Nanobody variants against a Bdellovibrionales host attachment protein

Target, host attachment protein: MEWFLVANQREAKIFVKSEGIERVRKIHSFENPLSHEKKSDLIRKKAGRGVKSIGKIASIGYSVTKRSDPQEQAAIQFAREISEMLSKELENDSFQSLTVFAEPDFLGKIRHEMSQTLLKRVTDWVPKDLLKTPQKELAQAILG

Starting nanobody, numbered sequentially rather than by an antibody scheme: EVQLVESGGGLVQAGGSLRLSCVASGITSKSKFMAWYRQPPGNERDWVATINKVNISLADSVKGRFTVSRDNAKNTLYLQMNSLEPEDTATYYCWDLQSDIWGQGTLVTVSS

In silico complex, binder last:
């Protein structure tokens, strides 16, 4: 069974090919639980050890790196959750191969968070955010 | 071969509950990956829930209101629907991933 992951930092969906009238079928969908939080709220949750609160001095986030950026950390956590779920499904023999369609930056996060066992099952990496395309275009990209 | 038969649909008032059943027969695969879909009147079939040995996944629109379970001894998949809303009105189908077989569907109508 071949699975197709379609993702960005806000949401992810998993599809399979089908022989019936519907040629592409969704079998999983998830949203990033932190994708709806305001940037200021995320920064407050992470800024406890000498990092300045954004709410007081918006122009002085000078030490914020990708690793300390709350939106970046939320995306990394989401990529980790996706990768962990996929590893469980792989152990259950739910699929044998995986194709990944993801927004380019988020694709890098998914690849980084995957176990070596899971990485060996990825047969194609496509840096394209299909979640922002019409369903017909998404289906065509999966069908090839 | 594989056959899936849904039951338990009917008319219910908003806020009510229903439990749908899907009895599977002829399954010879070790796959435990099954799902519920629904088709609202005049619309396309939408994913509702997935269950297998390692994962239960629900569509965001039904989280907290629906649960999915399975009785392996009876080869029966269940969908427990609580706090039903008119937008839950649809024909509900069960589906088996490995066989790609659908049931005939069971109609759920939620009135306000």
């Amino acid at each position: 069974m071949e699975w197709f992951l379609v993702a960005n930092q806000r949401e992810a969906k998993i599809f399979v090919k089908s022989e019936g009238i519907e040629r592409v079928r969704k079998i999983h969908s998830f949203e990033n639980p932190l994708s709806h939080e305001k940037k200021s709220d995320l920064i407050r949750k992470k800024a406890g050890r000498g990092v300045k609160s954004i709410g007081k001095i918006a122009s002085i986030g000078y030490s914020v790196t990708k690793r300390s950026d709350p939106q970046e950390q939320a995306a990394i956590q989401f990529a980790r959750e996706i990768s962990e779920m996929l590893s469980k499904e792989l152990e259950n023999d739910s699929f044998q191969s995986l194709t990944v369609f993801a927004e380019p930056d988020f694709l890098g996060k998914i690849r980084h968070e995957m176990s070596q066992t899971l990485l060996k099952r990825v047969t194609d990496w496509v840096p394209k955010d299909l979640l922002k395309t019409p369903q017909k275009e998404l289906a065509q990209a999966i069908l090839g | 071969e594989v056959q899936l038969v849904e039951s338990g649909g009917g008319l219910v008032q908003a806020g009510g509950s229903l439990r749908l059943s899907c009895v599977a027969s002829g399954i010879t695969s070790k796959s435990k990956f099954m799902a519920w879909y629904r088709q609202p009147p005049g619309n396309e079939r939408d994913w509702v829930a997935t269950i297998n040995k390692v994962n239960i996944s629900l569509a965001d629109s039904v989280k907290g209101r629906f649960t999915v379970s399975r009785d392996n001894a009876k080869n029966t998949l269940y969908l427990q629907m609580n706090s039903l809303e008119p937008e839950d009105t649809a024909t509900y189908y069960c589906w088996d991933l490995q066989s790609d077989i659908w049931g005939q569907g069971t109609l759920v109508t939620v009135s306000s």

All structures and binding effects here, however plausible, are computed predictions, not measurements.

1. The first variant combined S57L in CDR2 with L97I in CDR3. Ser57 had grazed target His28, Ser29 and Phe30, while Leu97 lay against target Met1 and Val16. Following these substitutions, the complex showed greatly impaired predicted binding. Leu57 rested on His28, Ile97 kept only Met1, and binder Phe33 and Thr50 lost His28. The leucine may have crowded its neighbors, though either substitution could have contributed.

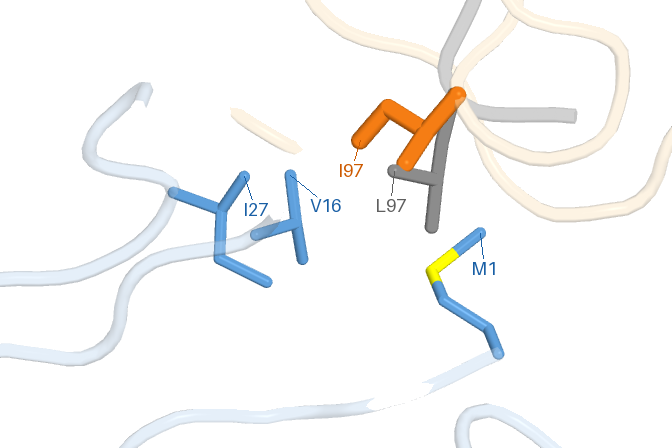
L97I near target Met1, Val16 and Ile27, with the old side chain gray, the new one orange and target residues blue. In every panel, a dashed line is a polar contact in that particular model; the text counts only contacts that most of the models share.

2. F33L in CDR1 was paired with Q98H in CDR3. Phe33 had touched target Trp3, Ile27 and His28; Gln98 had no lasting contact. The binder was now predicted to bind more readily, and this variant became the current lead. Leu33 retained only Trp3, and His98 made no stable contact. The contacts did not explain the gain, and neither substitution could be credited alone.

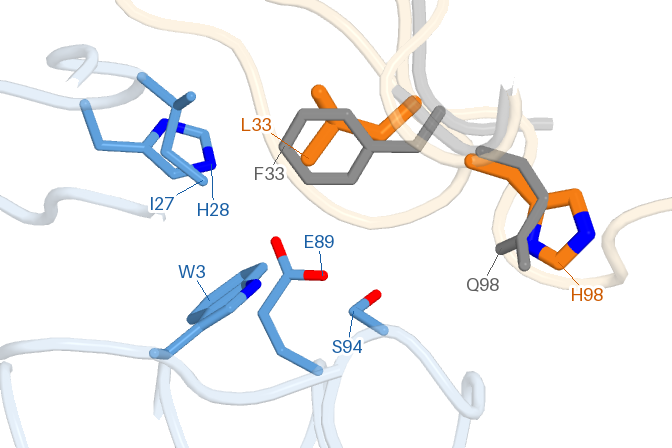
F33L and Q98H, with target Trp3, Ile27 and His28.

3. N55Q lengthened a CDR2 residue that had only brushed target His28, Phe30, Met85 and Glu89. The modelled affinity stayed about where it was, and the lead was kept. Gln55 settled against the first three and hydrogen-bonded to Glu89. Burying a longer, more flexible amide may have cost as much as these contacts returned.

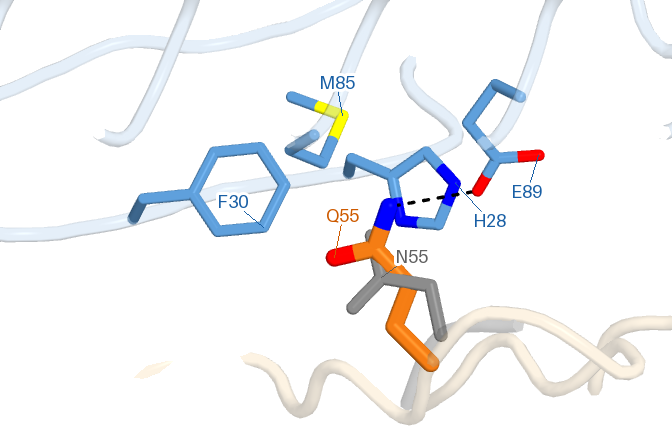
N55Q among target His28, Phe30, Met85 and Glu89.

4. K53D reversed the charge of a CDR2 residue in faint contact with target Asn92. For this variant the predicted affinity improved, making it the current lead. Asp53 only skimmed target Lys88 and Asn92, but a negative charge plausibly suited the neighborhood of Lys88 better. Elsewhere, binder Val54 traded target Glu89 for Met85, Tyr37 and Asn55 gained hydrogen bonds to target Arg25 and His28 respectively, and Ser31 lost its contacts.

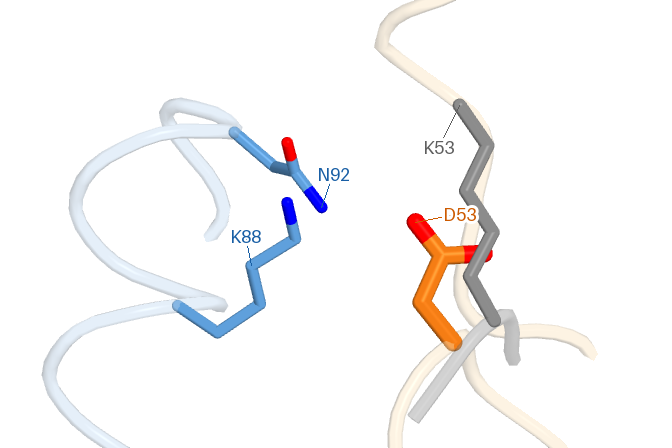
K53D near target Lys88 and Asn92, with the old binder overlaid on the new pose.

5. S57L was tested alone. In the current lead, Ser57 hydrogen-bonded to target His28 and the backbone of target Ser29. The S57L form was predicted to grip far less tightly and was dropped. Leu57 leaned on His28, the pose shifted, and binder Leu33 and Trp47 lost target Trp3 and Lys26 respectively. A bulky side chain with no hydroxyl seemed ill suited to this polar spot on the target strand, consistent with the first variant.

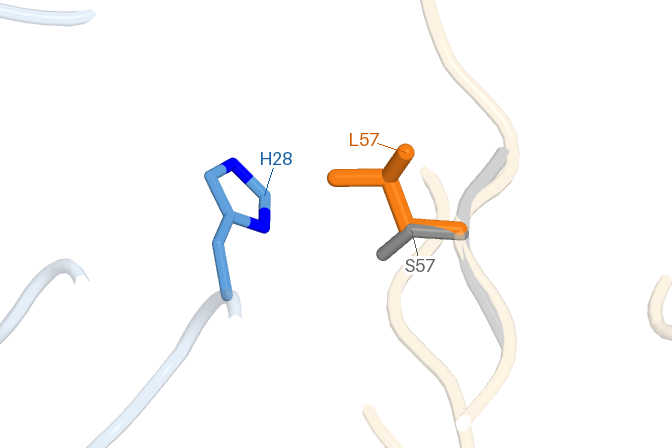
S57L beside target His28, with the old binder overlaid on the new pose.

6. W95L and D100T both altered CDR3. Trp95 had lain against target Arg25 and Ile27, and Asp100 had formed a salt bridge with Arg25. The pair appeared to impair predicted binding severely and was discarded. No reliable placement of the binder emerged, so new contacts could not be read. Removing both a broad aromatic face and a countercharge probably undermined the hold on Arg25, though their shares were unknown.

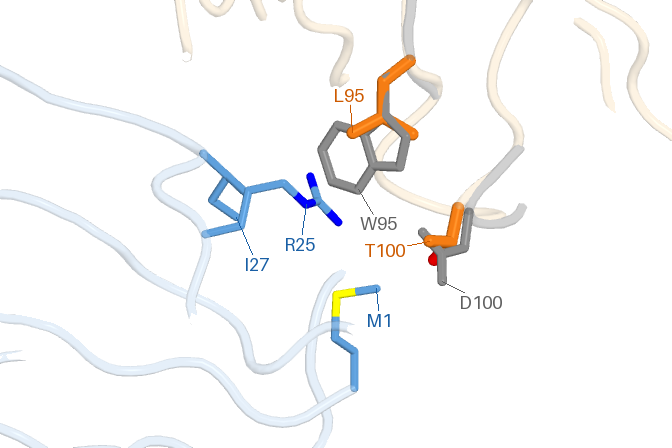
W95L and D100T near target Met1, Arg25 and Ile27, with the variant overlaid on the earlier design's pose.

7. L33V shortened the residue resting on target Trp3. Following this substitution, the modelled complex showed strongly impaired binding, and Leu33 stayed. Val33 had no persistent target contact; binder Tyr37 also lost target Arg25, and Val54 lost target Met85. Valine was probably too short to reach the tryptophan ring, with effects that spread across the interface.

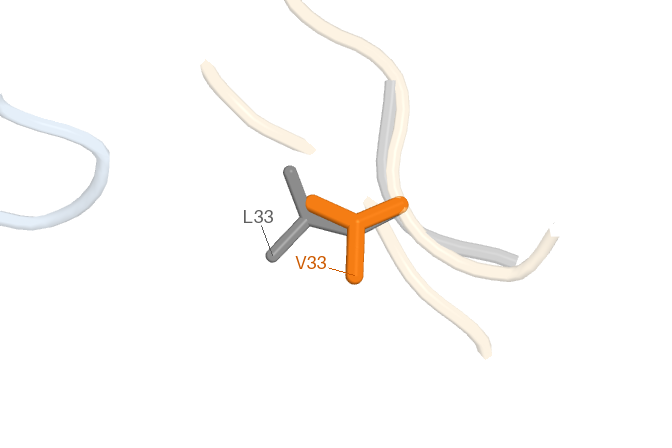
L33V, with the old binder overlaid on the new pose and no target residue close enough to draw.

8. N52S and N55Q were combined in CDR2. Asn52 had touched and hydrogen-bonded to target Glu89, and Asn55 had hydrogen-bonded to target His28. The binder was predicted to bind more readily and took over as the current lead. Ser52 kept the Glu89 bond, while Gln55 spread over target His28, Phe30 and Met85. Binder Lys30 and Ser31 gained backbone-directed hydrogen bonds to target Glu91 and Asn92 respectively. Since N55Q alone had been neutral in an earlier lead, the smaller serine or the pairing may have let the loops seat better.

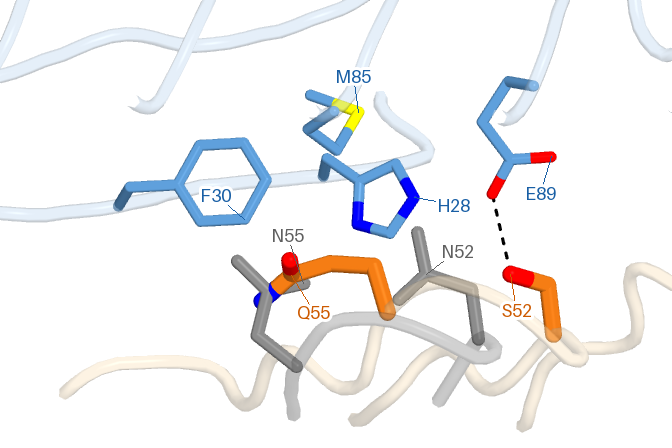
N52S and N55Q, with target His28, Phe30, Met85 and Glu89.

9. S31N in CDR1 accompanied S57P. Ser31 had shared a backbone hydrogen bond with target Asn92 and touched Ser94; Ser57 had hydrogen-bonded to target His28 and touched Phe30. With these substitutions the computed affinity fell, and the lead stood. Asn31 made no lasting contact, binder Lys30 lost its hold too, and Pro57 merely rested on His28. Both the CDR1 release and proline's lack of a hydrogen-bond donor could have mattered.

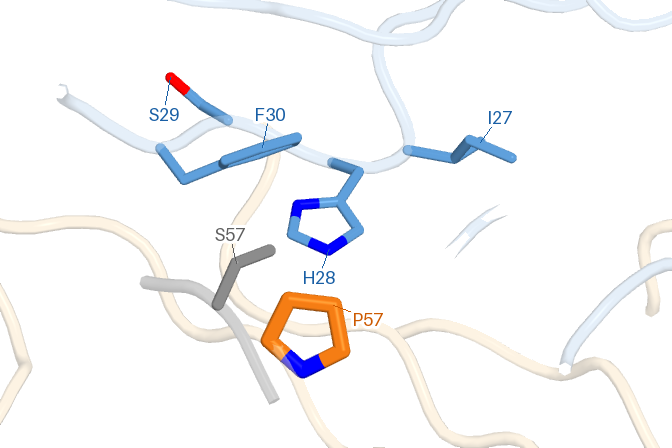
S57P beside target Ile27, His28, Ser29 and Phe30.

10. T50Y and L58T changed CDR2. Thr50 had hydrogen-bonded to the backbone of target Ile27 and touched His28; Leu58 had grazed target Ser29. For this variant the predicted affinity declined steeply, and it was set aside. Tyr50 covered Ile27 and His28 and hydrogen-bonded to target Glu89, but the backbone bond disappeared, and Thr58 had no stable contact. A large ring may have fitted poorly where a short hydroxyl had met the strand, although L58T was not separately tested.

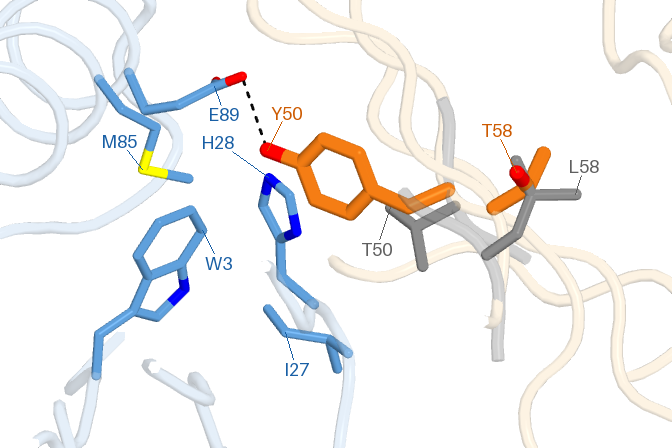
T50Y and L58T, with target Ile27, His28 and Glu89.

11. L33Y was paired with L97D. Leu33 had contacted target Trp3, and Leu97 had contacted target Met1 and Ser94. This form was expected to grip less tightly and was not kept. Tyr33 hydrogen-bonded to Trp3 and also reached target Ile27 and Ser94, whereas Asp97 hardly met Met1. Binder Lys30 and Ser31 lost their hydrogen bonds. Placing a charge beside the nonpolar methionine side chain was one likely cost, and the bulkier tyrosine may have dislodged CDR1.

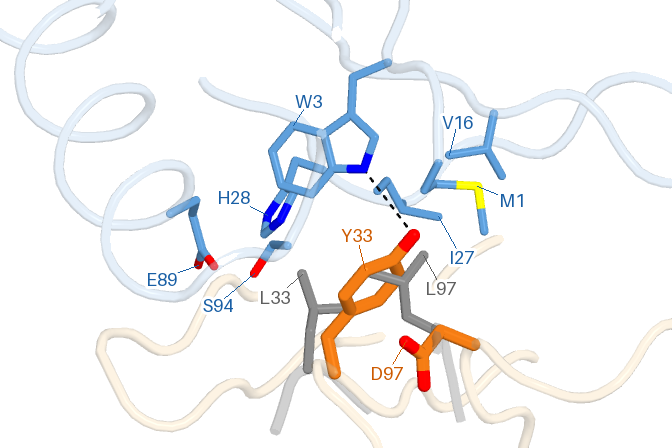
L33Y and L97D, with target Met1, Trp3, Ile27 and Ser94.

12. V54I enlarged a CDR2 residue lying against Met85, Lys88 and Glu89 on the target helix. It appeared to have essentially no effect on predicted binding, so Val54 remained. Ile54 touched the same residues, suggesting room for the extra carbon but little to gain from it.

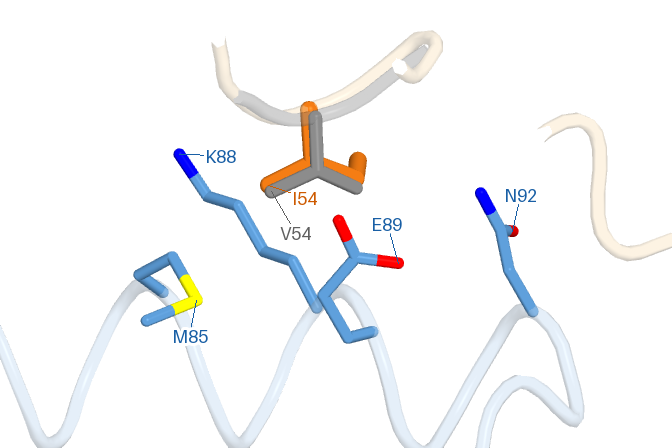
V54I against target Met85, Lys88 and Glu89.

13. L33H and S57G replaced the leucine on target Trp3 and the serine that engaged target His28 and Phe30. Following these substitutions, the complex showed much poorer predicted binding, and the lead was unchanged. His33 kept Trp3 and hydrogen-bonded to target Glu89, but Gly57 scarcely reached His28, and binder Ser31 lost its contacts. The missing hydroxyl at 57 fitted the earlier losses there, though a polar ring at 33 could also have hurt.

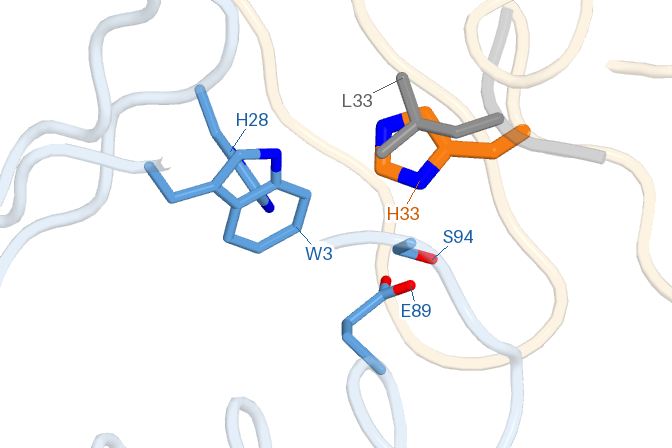
L33H, with target Trp3, His28, Glu89 and Ser94.

14. Q55F came with I56L in CDR2. Gln55 had lain over target His28, Phe30 and Met85; Ile56 had no regular contact. The binder was predicted to bind about as before, and neither substitution was adopted. Phe55 kept His28 and Met85 and exchanged Phe30 for target Glu89, while Leu56 remained unengaged. Binder Ser57 gained a hydrogen bond to the target strand and Trp47 lost one, so the changes may have cancelled.

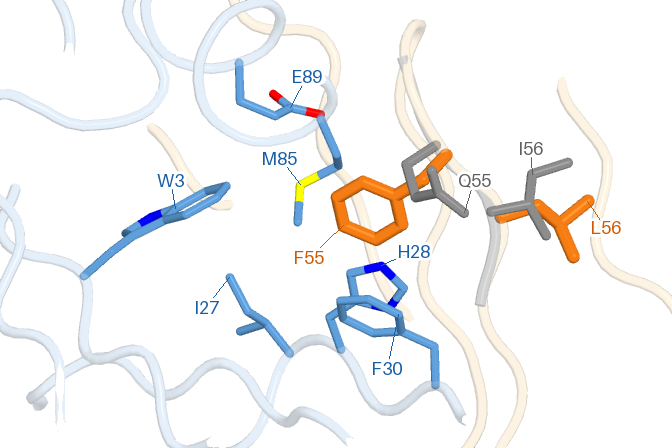
Q55F and I56L, with target His28, Phe30, Met85 and Glu89.

15. Q55K put a positive charge on the residue covering target His28, Phe30 and Met85. The computed affinity remained much the same, and Gln55 was retained. Lys55 reproduced those contacts, although binder Ser57 lost Phe30. The site seemed tolerant of different side-chain chemistries, and no salt bridge to nearby target Glu89 appeared.

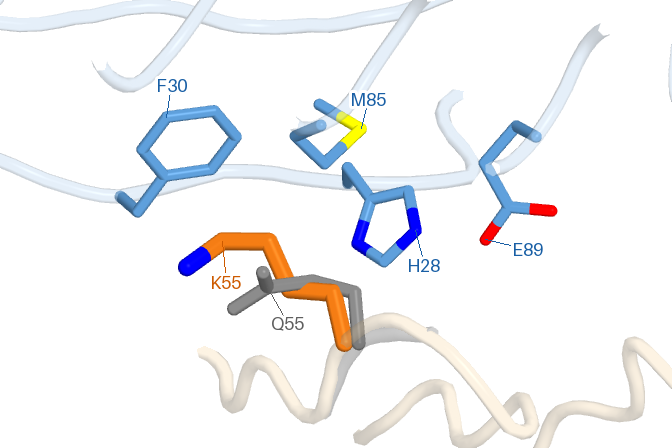
Q55K among target His28, Phe30, Met85 and Glu89.

16. K30H and L33S both altered CDR1. Lys30 had hydrogen-bonded to the backbone of target Glu91 and touched Asn92, while Leu33 sat on target Trp3. For this variant the modelled affinity declined, leaving the lead in place. His30 made no lasting contact, Ser33 only brushed target Ser94, and binder Ser31 let go as well. Both replacements probably lacked the reach of the originals.

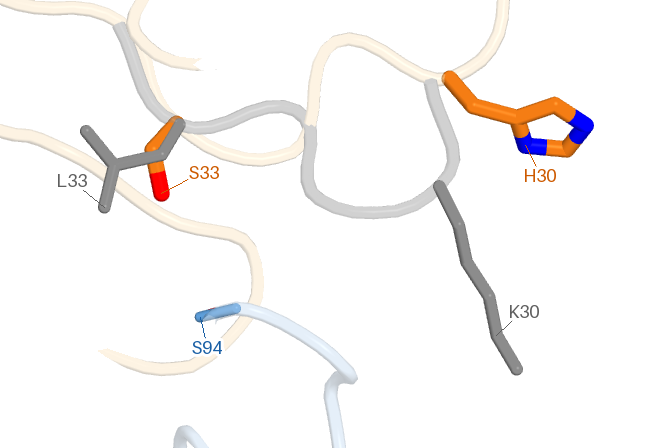
K30H and L33S near target Ser94, with the old binder overlaid on the new pose.

17. S31T was combined with L33F, a return to the starting residue. Ser31 had engaged target Asn92 and Ser94, and Leu33 had touched target Trp3. This form was predicted to grip about as tightly, and the lead was kept. Thr31 and binder Lys30 no longer held the target, but Phe33 spanned target Trp3, Ile27, His28 and Glu89, and binder Arg45 reached target Glu22. The broader aromatic contact may have offset the losses in CDR1.

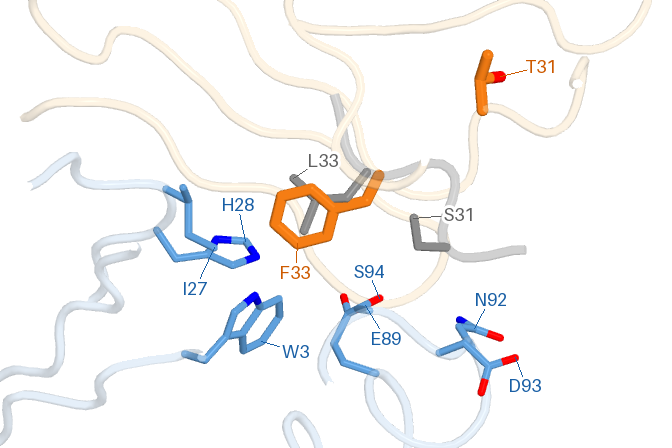
S31T and L33F, with target Trp3, Ile27, His28, Glu89, Asn92 and Ser94.

The best design overall was variant 8, carrying F33L, N52S, K53D, N55Q and Q98H. Its modelled interface was confident, and its predicted binding was far better than that of the starting nanobody.

Final sequence: EVQLVESGGGLVQAGGSLRLSCVASGITSKSKLMAWYRQPPGNERDWVATISDVQISLADSVKGRFTVSRDNAKNTLYLQMNSLEPEDTATYYCWDLHSDIWGQGTLVTVSS

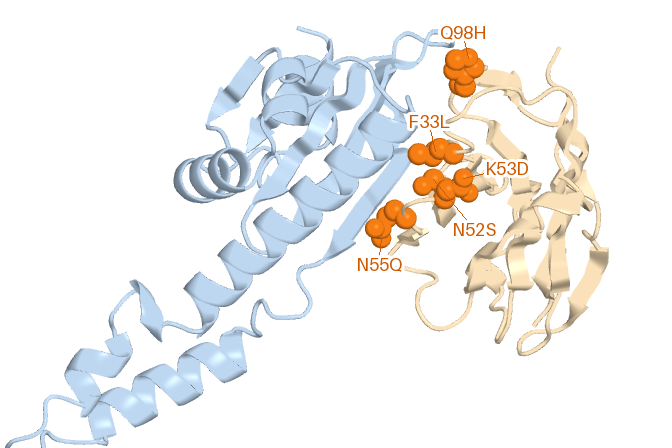
The final complex, with the target pale blue, the binder pale orange and side chains that differ from the start as orange spheres.

The predictions favored a binder that gripped the target strand from Arg25 to Phe30 and the adjacent helix from Met85 to Asn92. Binder Tyr37, Trp47 and Thr50 hydrogen-bonded to the strand's backbone, while Trp95, Trp102 and acidic Asp100 gathered around target Arg25. Position 33 did best with a hydrophobic side chain long enough to reach target Trp3, leucine or phenylalanine, and position 57 with a small hydroxyl for target His28. Leu97 supplied nonpolar contact with target Met1. Along the helix, the favored binder residues were Ser52 for target Glu89, Asp53 near target Lys88, and valine or isoleucine at 54, with Lys30 and Ser31 holding the helix end. Position 55 was permissive.

The clearest changes to avoid, each unfavorable alone, were leucine at 57 and valine at 33. Paired substitutions also argued, less directly, against stripping the aromatic and acidic partners from target Arg25, a large ring at 50, a charge at 97, polar residues at 33, and glycine or proline at 57.